An aspartate sits on a strand of our target, with leucines and an isoleucine for neighbours in the site: a negative charge beside a greasy patch, and a binder has to live with both. The target is a cyclic nucleotide-binding domain-containing protein from Pseudomonadota, possibly just one domain of it.

Here is its sequence: MENMVSPGSVRPLMAPHELQEGIATLSRGAYFKEASLDMMLSILTESAATMSGVERVSIWALNSRQQELLCLDLFELSARRHSKDQIIHASRYPVYFQALRAGSSISADDAYIHPLTADFAVDYLPAHGVTAMLDTPIHIRGELQGVLCLEQVGTRQPWTSAHGLFAQAVANLVTLALVEYEAEEAKLQARAAGERLRAVCGAA

And here is the 79-residue minibinder we started from: MSEEEREEEEEEELDEEHEKLRKEAERLSKRLTPEQAKELDKFRGKMFLKFIKVGSRKEFVRFMKEEIKRLRELIEEVK

Predicted structure:
Amino acid sequence: MENMVSPGSVRPLMAPHELQEGIATLSRGAYFKEASLDMMLSILTESAATMSGVERVSIWALNSRQQELLCLDLFELSARRHSKDQIIHASRYPVYFQALRAGSSISADDAYIHPLTADFAVDYLPAHGVTAMLDTPIHIRGELQGVLCLEQVGTRQPWTSAHGLFAQAVANLVTLALVEYEAEEAKLQARAAGERLRAVCGAA
Amino acid sequence: MSEEEREEEEEEELDEEHEKLRKEAERLSKRLTPEQAKELDKFRGKMFLKFIKVGSRKEFVRFMKEEIKRLRELIEEVK
């Protein structure tokens, strides 16, 4: 049976350079130092969806046991709505996660039949109306720690190399935000521990 | 009942509670001003990343309950 392929977006695809300059400008404005992690990630998902015309853009974090993905932010373009905290169990999609762990981006023009995404057809794809997936792994220190997901809903357009470059650029900024936030949290915990020790040992 | 079956039942119950809390938090969050949402995000970012990197699903569900308490407190401040 032949699959229907229709344009899924009426917006022109922005060049990756133009998108990178926009995102870089936001990052240079010191938003990482003053913005919460949640706020920065929501800016990245909304900007990515708006600039690309892709209906769903989401950022997911893998827990330390690599058993679950937790949605850090999902933006739905037509509804202009953010949501978060959805759970995906990695064990339900083993082929998909094996590819991500190996460092592969997954570009599925038809998510129902693509070998790396077809397992989602049982539940995830129909639940959200998702027809196409472009998923970019986020590795930190050689370990898979997250995924940036671009997803088309209803009709679909084949992913282009420009979409791939765009997704990788956004994923790099997500990686930076996560790394910077982890480093800041580690500094705060060390400072708090030192203050507790001084309070116990140095009290007058 | 085997230990494997018990663990699967506990996971399903935890998933159900997680989804219920997620929907409640979403419903309450719609009542916040943009400033209140930014304040909640600062709280969430700190605890959220810690749970993803170190904690368990049970610890994350505990965080979700505290988030709902914080949401209700913020909504009360509007009065």

Every structure and binding outcome here was predicted by a model, and none was measured in an assay.

Let me walk you around the starting complex. The binder's first helix lay along the target strand that carries our aspartate, Asp85, and runs on to His89. Its second helix reached across target Leu70 and Leu72, with contacts to Asp38, Tyr181 and the loop at Ser64. Its third helix met target Glu68, Leu70 and Asp85. In each round, a script chose substitutions and applied them to the running best.

## Round 1: F60W

For the binder carrying F60W, predicted association with the target was strongly disfavored relative to the starting design. Binder Phe60, on the third helix, had rested against target Leu70 and Asp85. Tryptophan kept only Leu70. Elsewhere, binder Arg57 lost its salt bridge to target Glu68, and binder Glu11 came off target His89. The larger ring may have nudged the helices out of position. We kept the starting design.

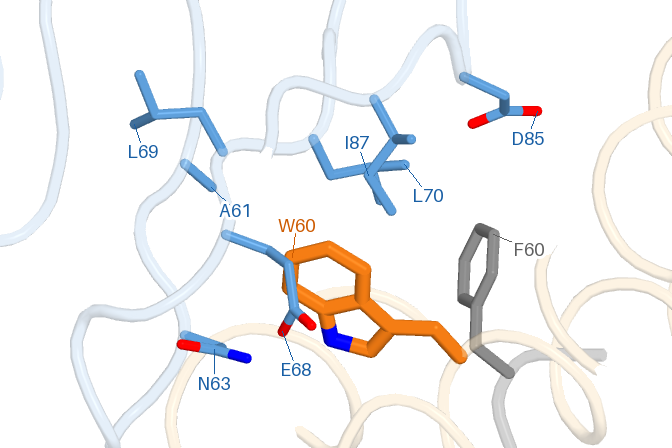
F60W near target Leu70 and Asp85, with the old side chain gray, the new one orange and target residues blue. These views use one predicted model apiece and draw its polar contacts as dashes; some don't hold up in repeat predictions, and the text doesn't count them.

## Round 2: G45K

For G45K, the model expected binding to fall sharply. Binder Gly45, on the second helix, had made a hydrogen bond through its backbone to target Tyr181. With lysine there, the binder could not be placed reliably. Glycine lets a helix come very close to another surface, so my inference is that a side chain had no room.

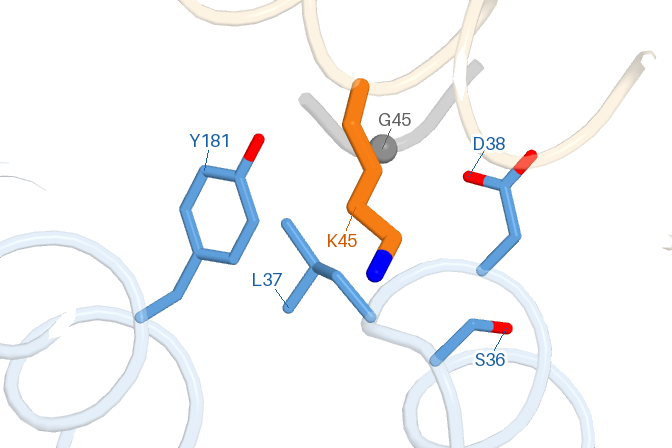
G45K beside target Tyr181, Leu37 and Asp38.

## Round 3: E26A/R44Y

Relative to the running best, E26A/R44Y made the modelled interaction weaker. Binder Glu26, on the first helix, had only grazed target Arg81, and alanine made no lasting contact. Binder Arg44, on the second helix, had formed salt bridges with target Asp38 and Asp85. Tyrosine lay against target Asp38 and Lys84 but had no charge to offer. I suspect the lost bridges, although the two substitutions came together and were dropped together.

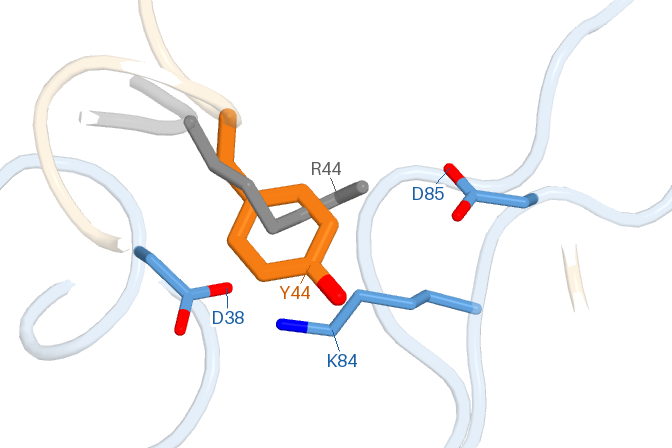
R44Y among target Asp38, Lys84 and Asp85.

## Round 4: G45N/K53M

The G45N/K53M pair severely compromised predicted affinity, and the model settled on no trustworthy complex. Binder Lys53, on the second helix, had made a salt bridge to target Glu182 and hydrogen bonds to Gln145 and, through its backbone, Ser64. Methionine cannot form that bridge, while asparagine again put a side chain at binder position 45. Either could have done the damage.

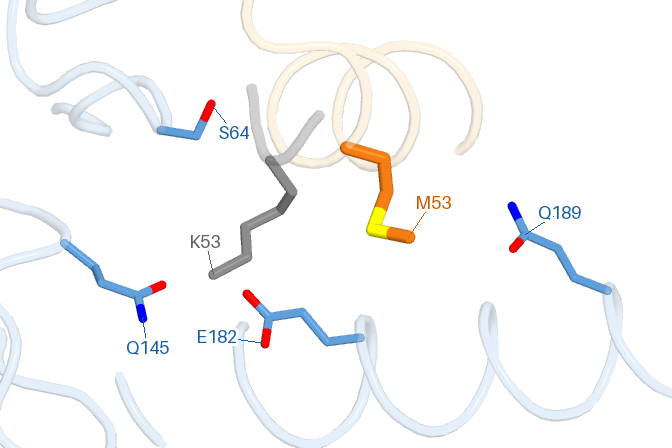
K53M, laid onto the earlier design's pose, near target Ser64, Gln145 and Glu182.

## Round 5: R22K

When introduced into this binder, R22K impaired predicted binding. Binder Arg22, on the first helix, had leaned on target Asp85 and Gln86, and lysine did the same. Farther away, contacts came and went: binder Phe48 gained target Leu37, for instance, while binder Glu11 lost target His89. None of this clearly explains the result. Perhaps arginine's broad, flat charged group suited the strand better than lysine's compact tip.

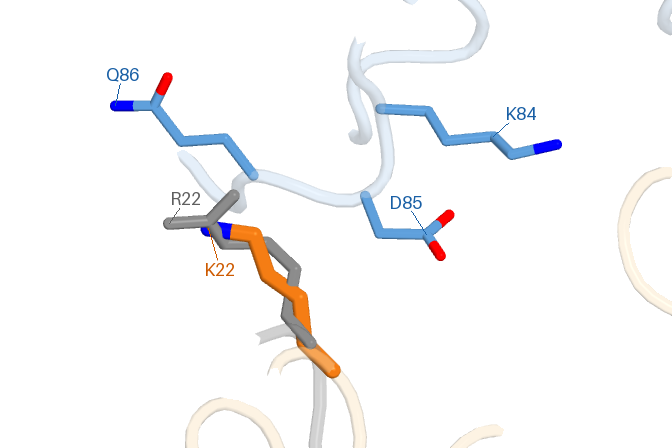
R22K alongside target Lys84, Asp85 and Gln86.

## Round 6: R22F

Our model suggested that R22F greatly hindered recognition of the target. Binder Arg22 had held a positive charge near target Asp85. Phenylalanine offered that polar stretch only a hydrophobic ring, and the binder's placement became uncertain. Taking both replacements together, I would infer that charge and shape each mattered here.

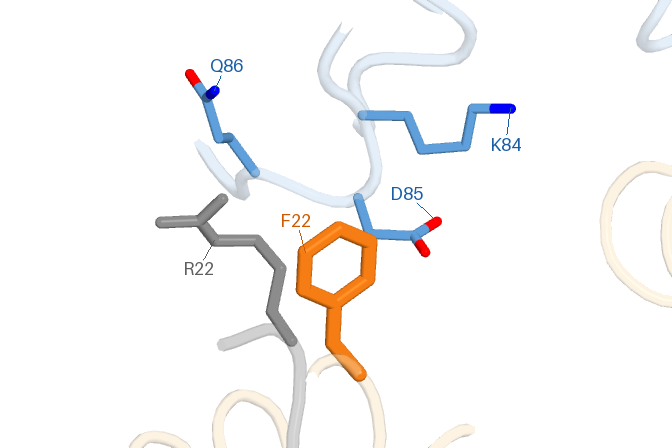
R22F with target Lys84, Asp85 and Gln86.

## Round 7: K42F/R57G

For the binder carrying K42F/R57G, computed association was heavily disfavored, with no dependable arrangement to inspect. Binder Lys42, on the second helix, had merely brushed target Ser36, whereas Arg57, on the third, had paired with target Glu68. Glycine removes that side chain and tends to loosen a helix. That is a plausible cause, but we cannot separate it from the new phenylalanine.

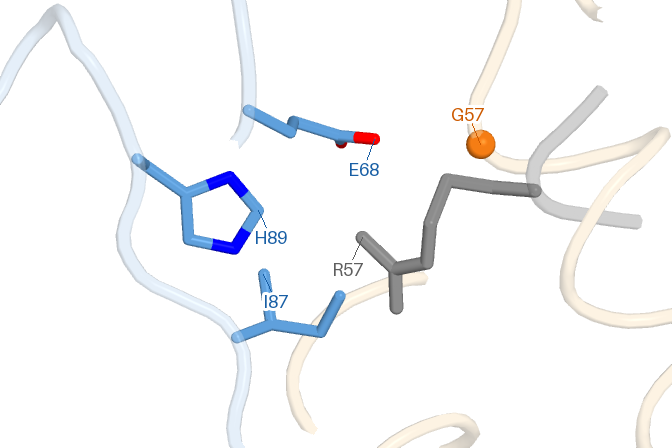
R57G near target Glu68, Ile87 and His89.

## Round 8: E26S

For E26S, the model expected binding to hold about level. Binder position 26 gave up its faint touch on target Arg81. Among other shifts, binder Asp41 gained a hydrogen bond to target Ser36, and binder Arg57 lost its bridge to target Glu68. This tolerance adds to my suspicion of R44Y in round 3, though serine is not alanine. The starting design remained the running best.

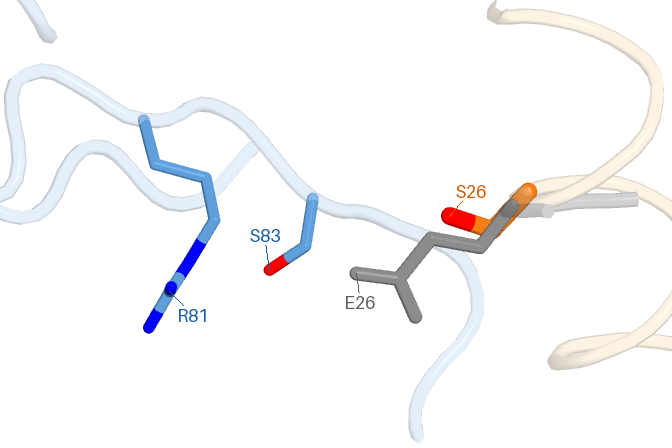
E26S near target Arg81 and Ser83.

## Round 9: I52V

Relative to the running best, I52V made the predicted interaction stronger. Binder Ile52, on the second helix, had sat against target Ala61 and Leu70. With valine, one carbon smaller, those contacts gave way to a hydrogen bond between its backbone and that of target Ser64. Some packing also disappeared, between binder Lys53 and target Glu182 and between binder Phe60 and target Asp85. So how could less side chain help? Possibly it let the helix settle closer to the target's loop. We carried I52V forward.

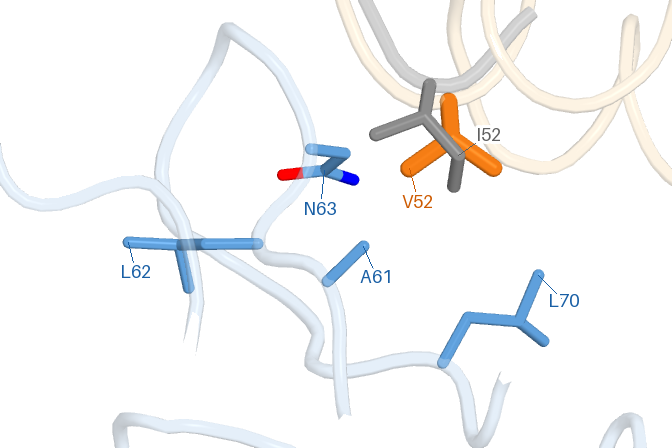
I52V beside target Ala61, Asn63 and Leu70.

## Round 10: D41S

The D41S substitution left predicted affinity about where it was. Binder Asp41, on the second helix, had touched target Ser36 and Asp38, putting two negative charges close together. Serine removed that pairing and hydrogen-bonded to Ser36. You might have expected a gain, but perhaps water already softened the repulsion, or lost packing offset the benefit. We did not keep it.

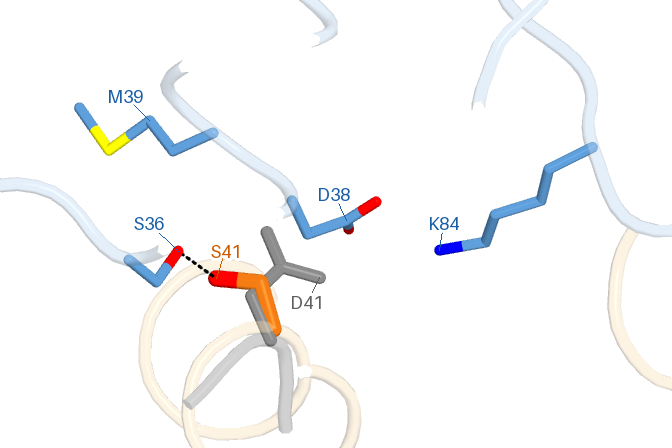
D41S among target Ser36, Asp38, Met39 and Lys84.

## Round 11: M64L

Introduced into the running best, M64L impaired modelled binding. Binder Met64, on the third helix, scarcely reached target Asp85, and the same was true of leucine. Binder Arg57 even gained a hydrogen bond to target His89. The contacts do not explain this loss, and methionine stayed.

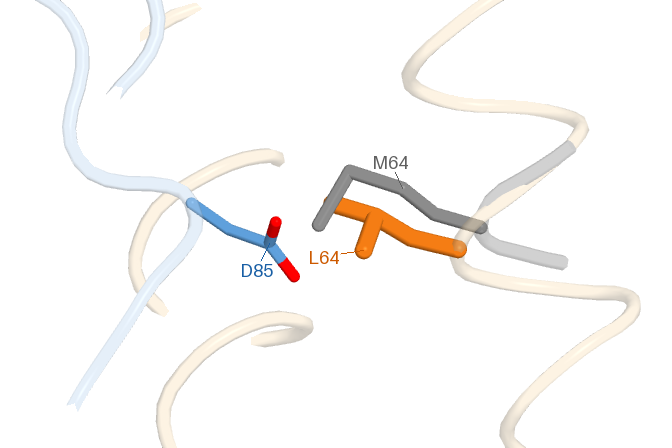
M64L near target Asp85.

## Round 12: F48Q/F63L

Our model suggested that F48Q/F63L enhanced recognition of the target. Binder Phe48, on the second helix, had rested on target Leu72. Glutamine kept that contact and added a hydrogen bond to target Asp38, sensible chemistry where a greasy patch borders an acid. Binder position 63, on the third helix, had no persistent target contact before or after. Meanwhile, binder Phe60 regained target Asp85, and binder Asp41 stopped pressing on target Asp38.

It is tempting to credit the glutamine, but the leucine could have adjusted how the binder's helices fitted together. Both joined I52V in the running best.

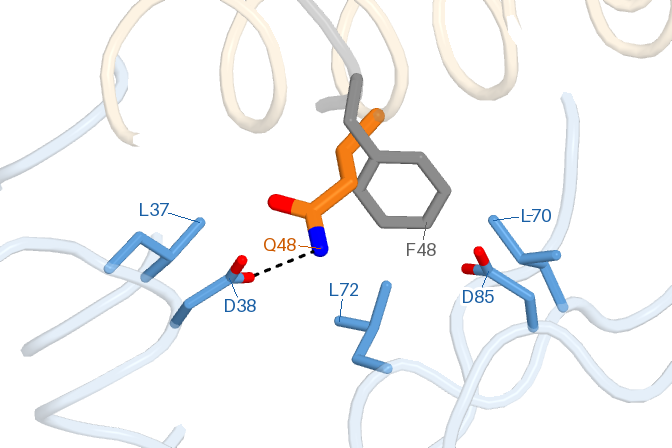
F48Q among target Asp38, Leu70, Leu72 and Asp85.

## Round 13: M64Q

With M64Q, predicted association was disfavored relative to the running best. Neither side chain at binder position 64 engaged the target steadily. However, binder Arg44 lost its salt bridges to target Asp38 and Asp85, while binder Gln48 picked up target Leu70 and a hydrogen bond to Asp85. Since leucine had also fared worse, methionine may have supported the interface indirectly, through the binder's own packing.

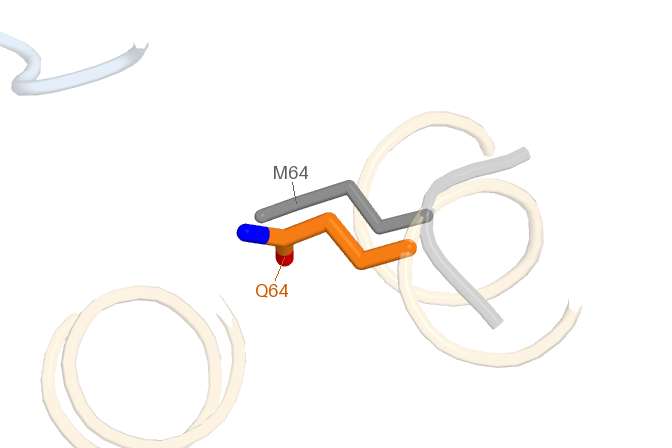
M64Q, with no target residue close enough to be drawn.

## Round 14: R57Y

For R57Y, the model expected binding to fall steeply. Binder Arg57 had lain against target Glu68 and Ile87, forming a salt bridge with the glutamate. Tyrosine touched both and reached target His89 too, but the bridge was gone. Broader contact apparently could not replace a positive charge. Remember that the bridge vanished harmlessly in round 8 with arginine still present, so nearby charge may have mattered more than one exact pairing.

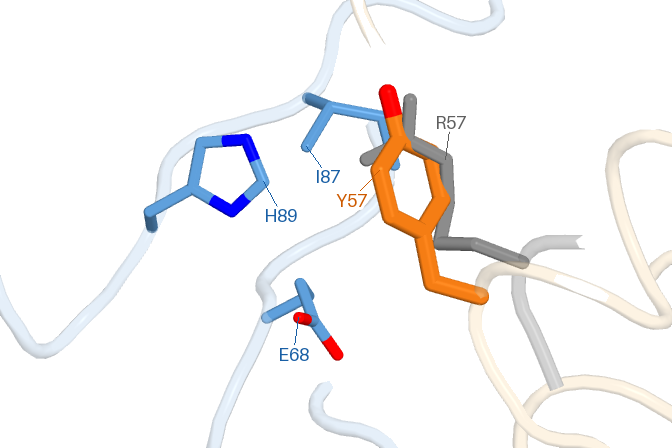
R57Y beside target Glu68, Ile87 and His89.

## Round 15: D41S/F60L

The D41S/F60L pair badly compromised predicted affinity and was not kept. Binder Asp41 had simply touched target Ser36, while serine made hydrogen bonds to both Ser36 and Asp38. At binder position 60, leucine kept target Leu70 but lost Asp85. Binder Phe51 also came away from target Glu68 and Ile87, and binder Val52 lost its backbone bond to target Ser64. D41S alone had been neutral, albeit in an earlier design, so F60L is the likelier cause.

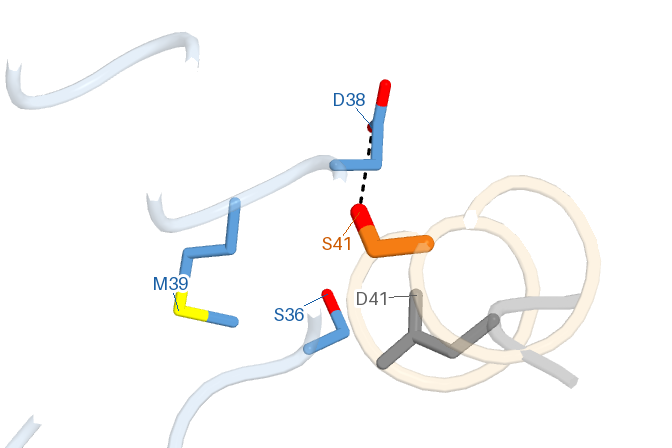
D41S near target Ser36, Asp38 and Met39.

## The design and its lessons

The best design overall carried F48Q/I52V/F63L, and its predicted binding was far better than the starting design's, with a confidently modelled interface.

Here is its sequence: MSEEEREEEEEEELDEEHEKLRKEAERLSKRLTPEQAKELDKFRGKMQLKFVKVGSRKEFVRLMKEEIKRLRELIEEVK

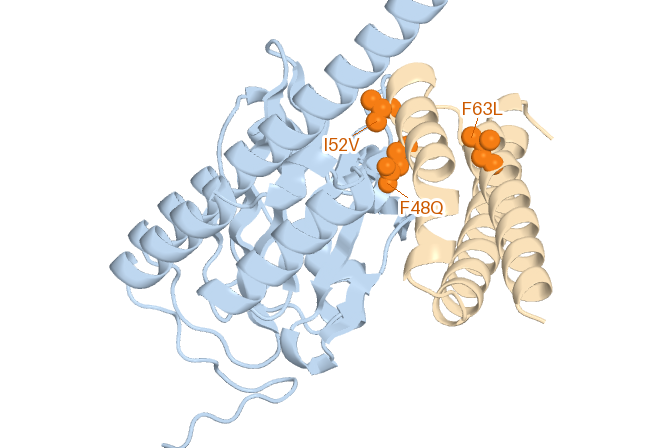
The whole final complex, with the target pale blue, the binder pale orange and the side chains that differ from the start as orange spheres.

So what does this target want from a binder? The predictions favor arginines facing its acids: binder Arg44 between target Asp38 and Asp85, binder Arg57 at target Glu68, and binder Arg22 along the Asp85 strand, where even lysine fell short. Aromatic replacements at these positions all appeared in poorer designs. Binder Asp15 and His18 also hydrogen-bonded to that strand, and binder Phe51 lay across target Leu70 and Ile87, though these were never varied.

On the binder's second helix, the predictions favor a close approach: glycine at 45 against target Tyr181, and valine at 52 by the Ser64 loop, with binder Lys53 reaching target Glu182. They also favor glutamine at binder position 48, between target Leu72 and Asp38, at least together with leucine at 63.

On the third helix, they favor phenylalanine at 60 over target Leu70 and Asp85, avoiding both the larger tryptophan and, probably, the smaller leucine. And they favor keeping binder Met64, even though it hardly met the target at all.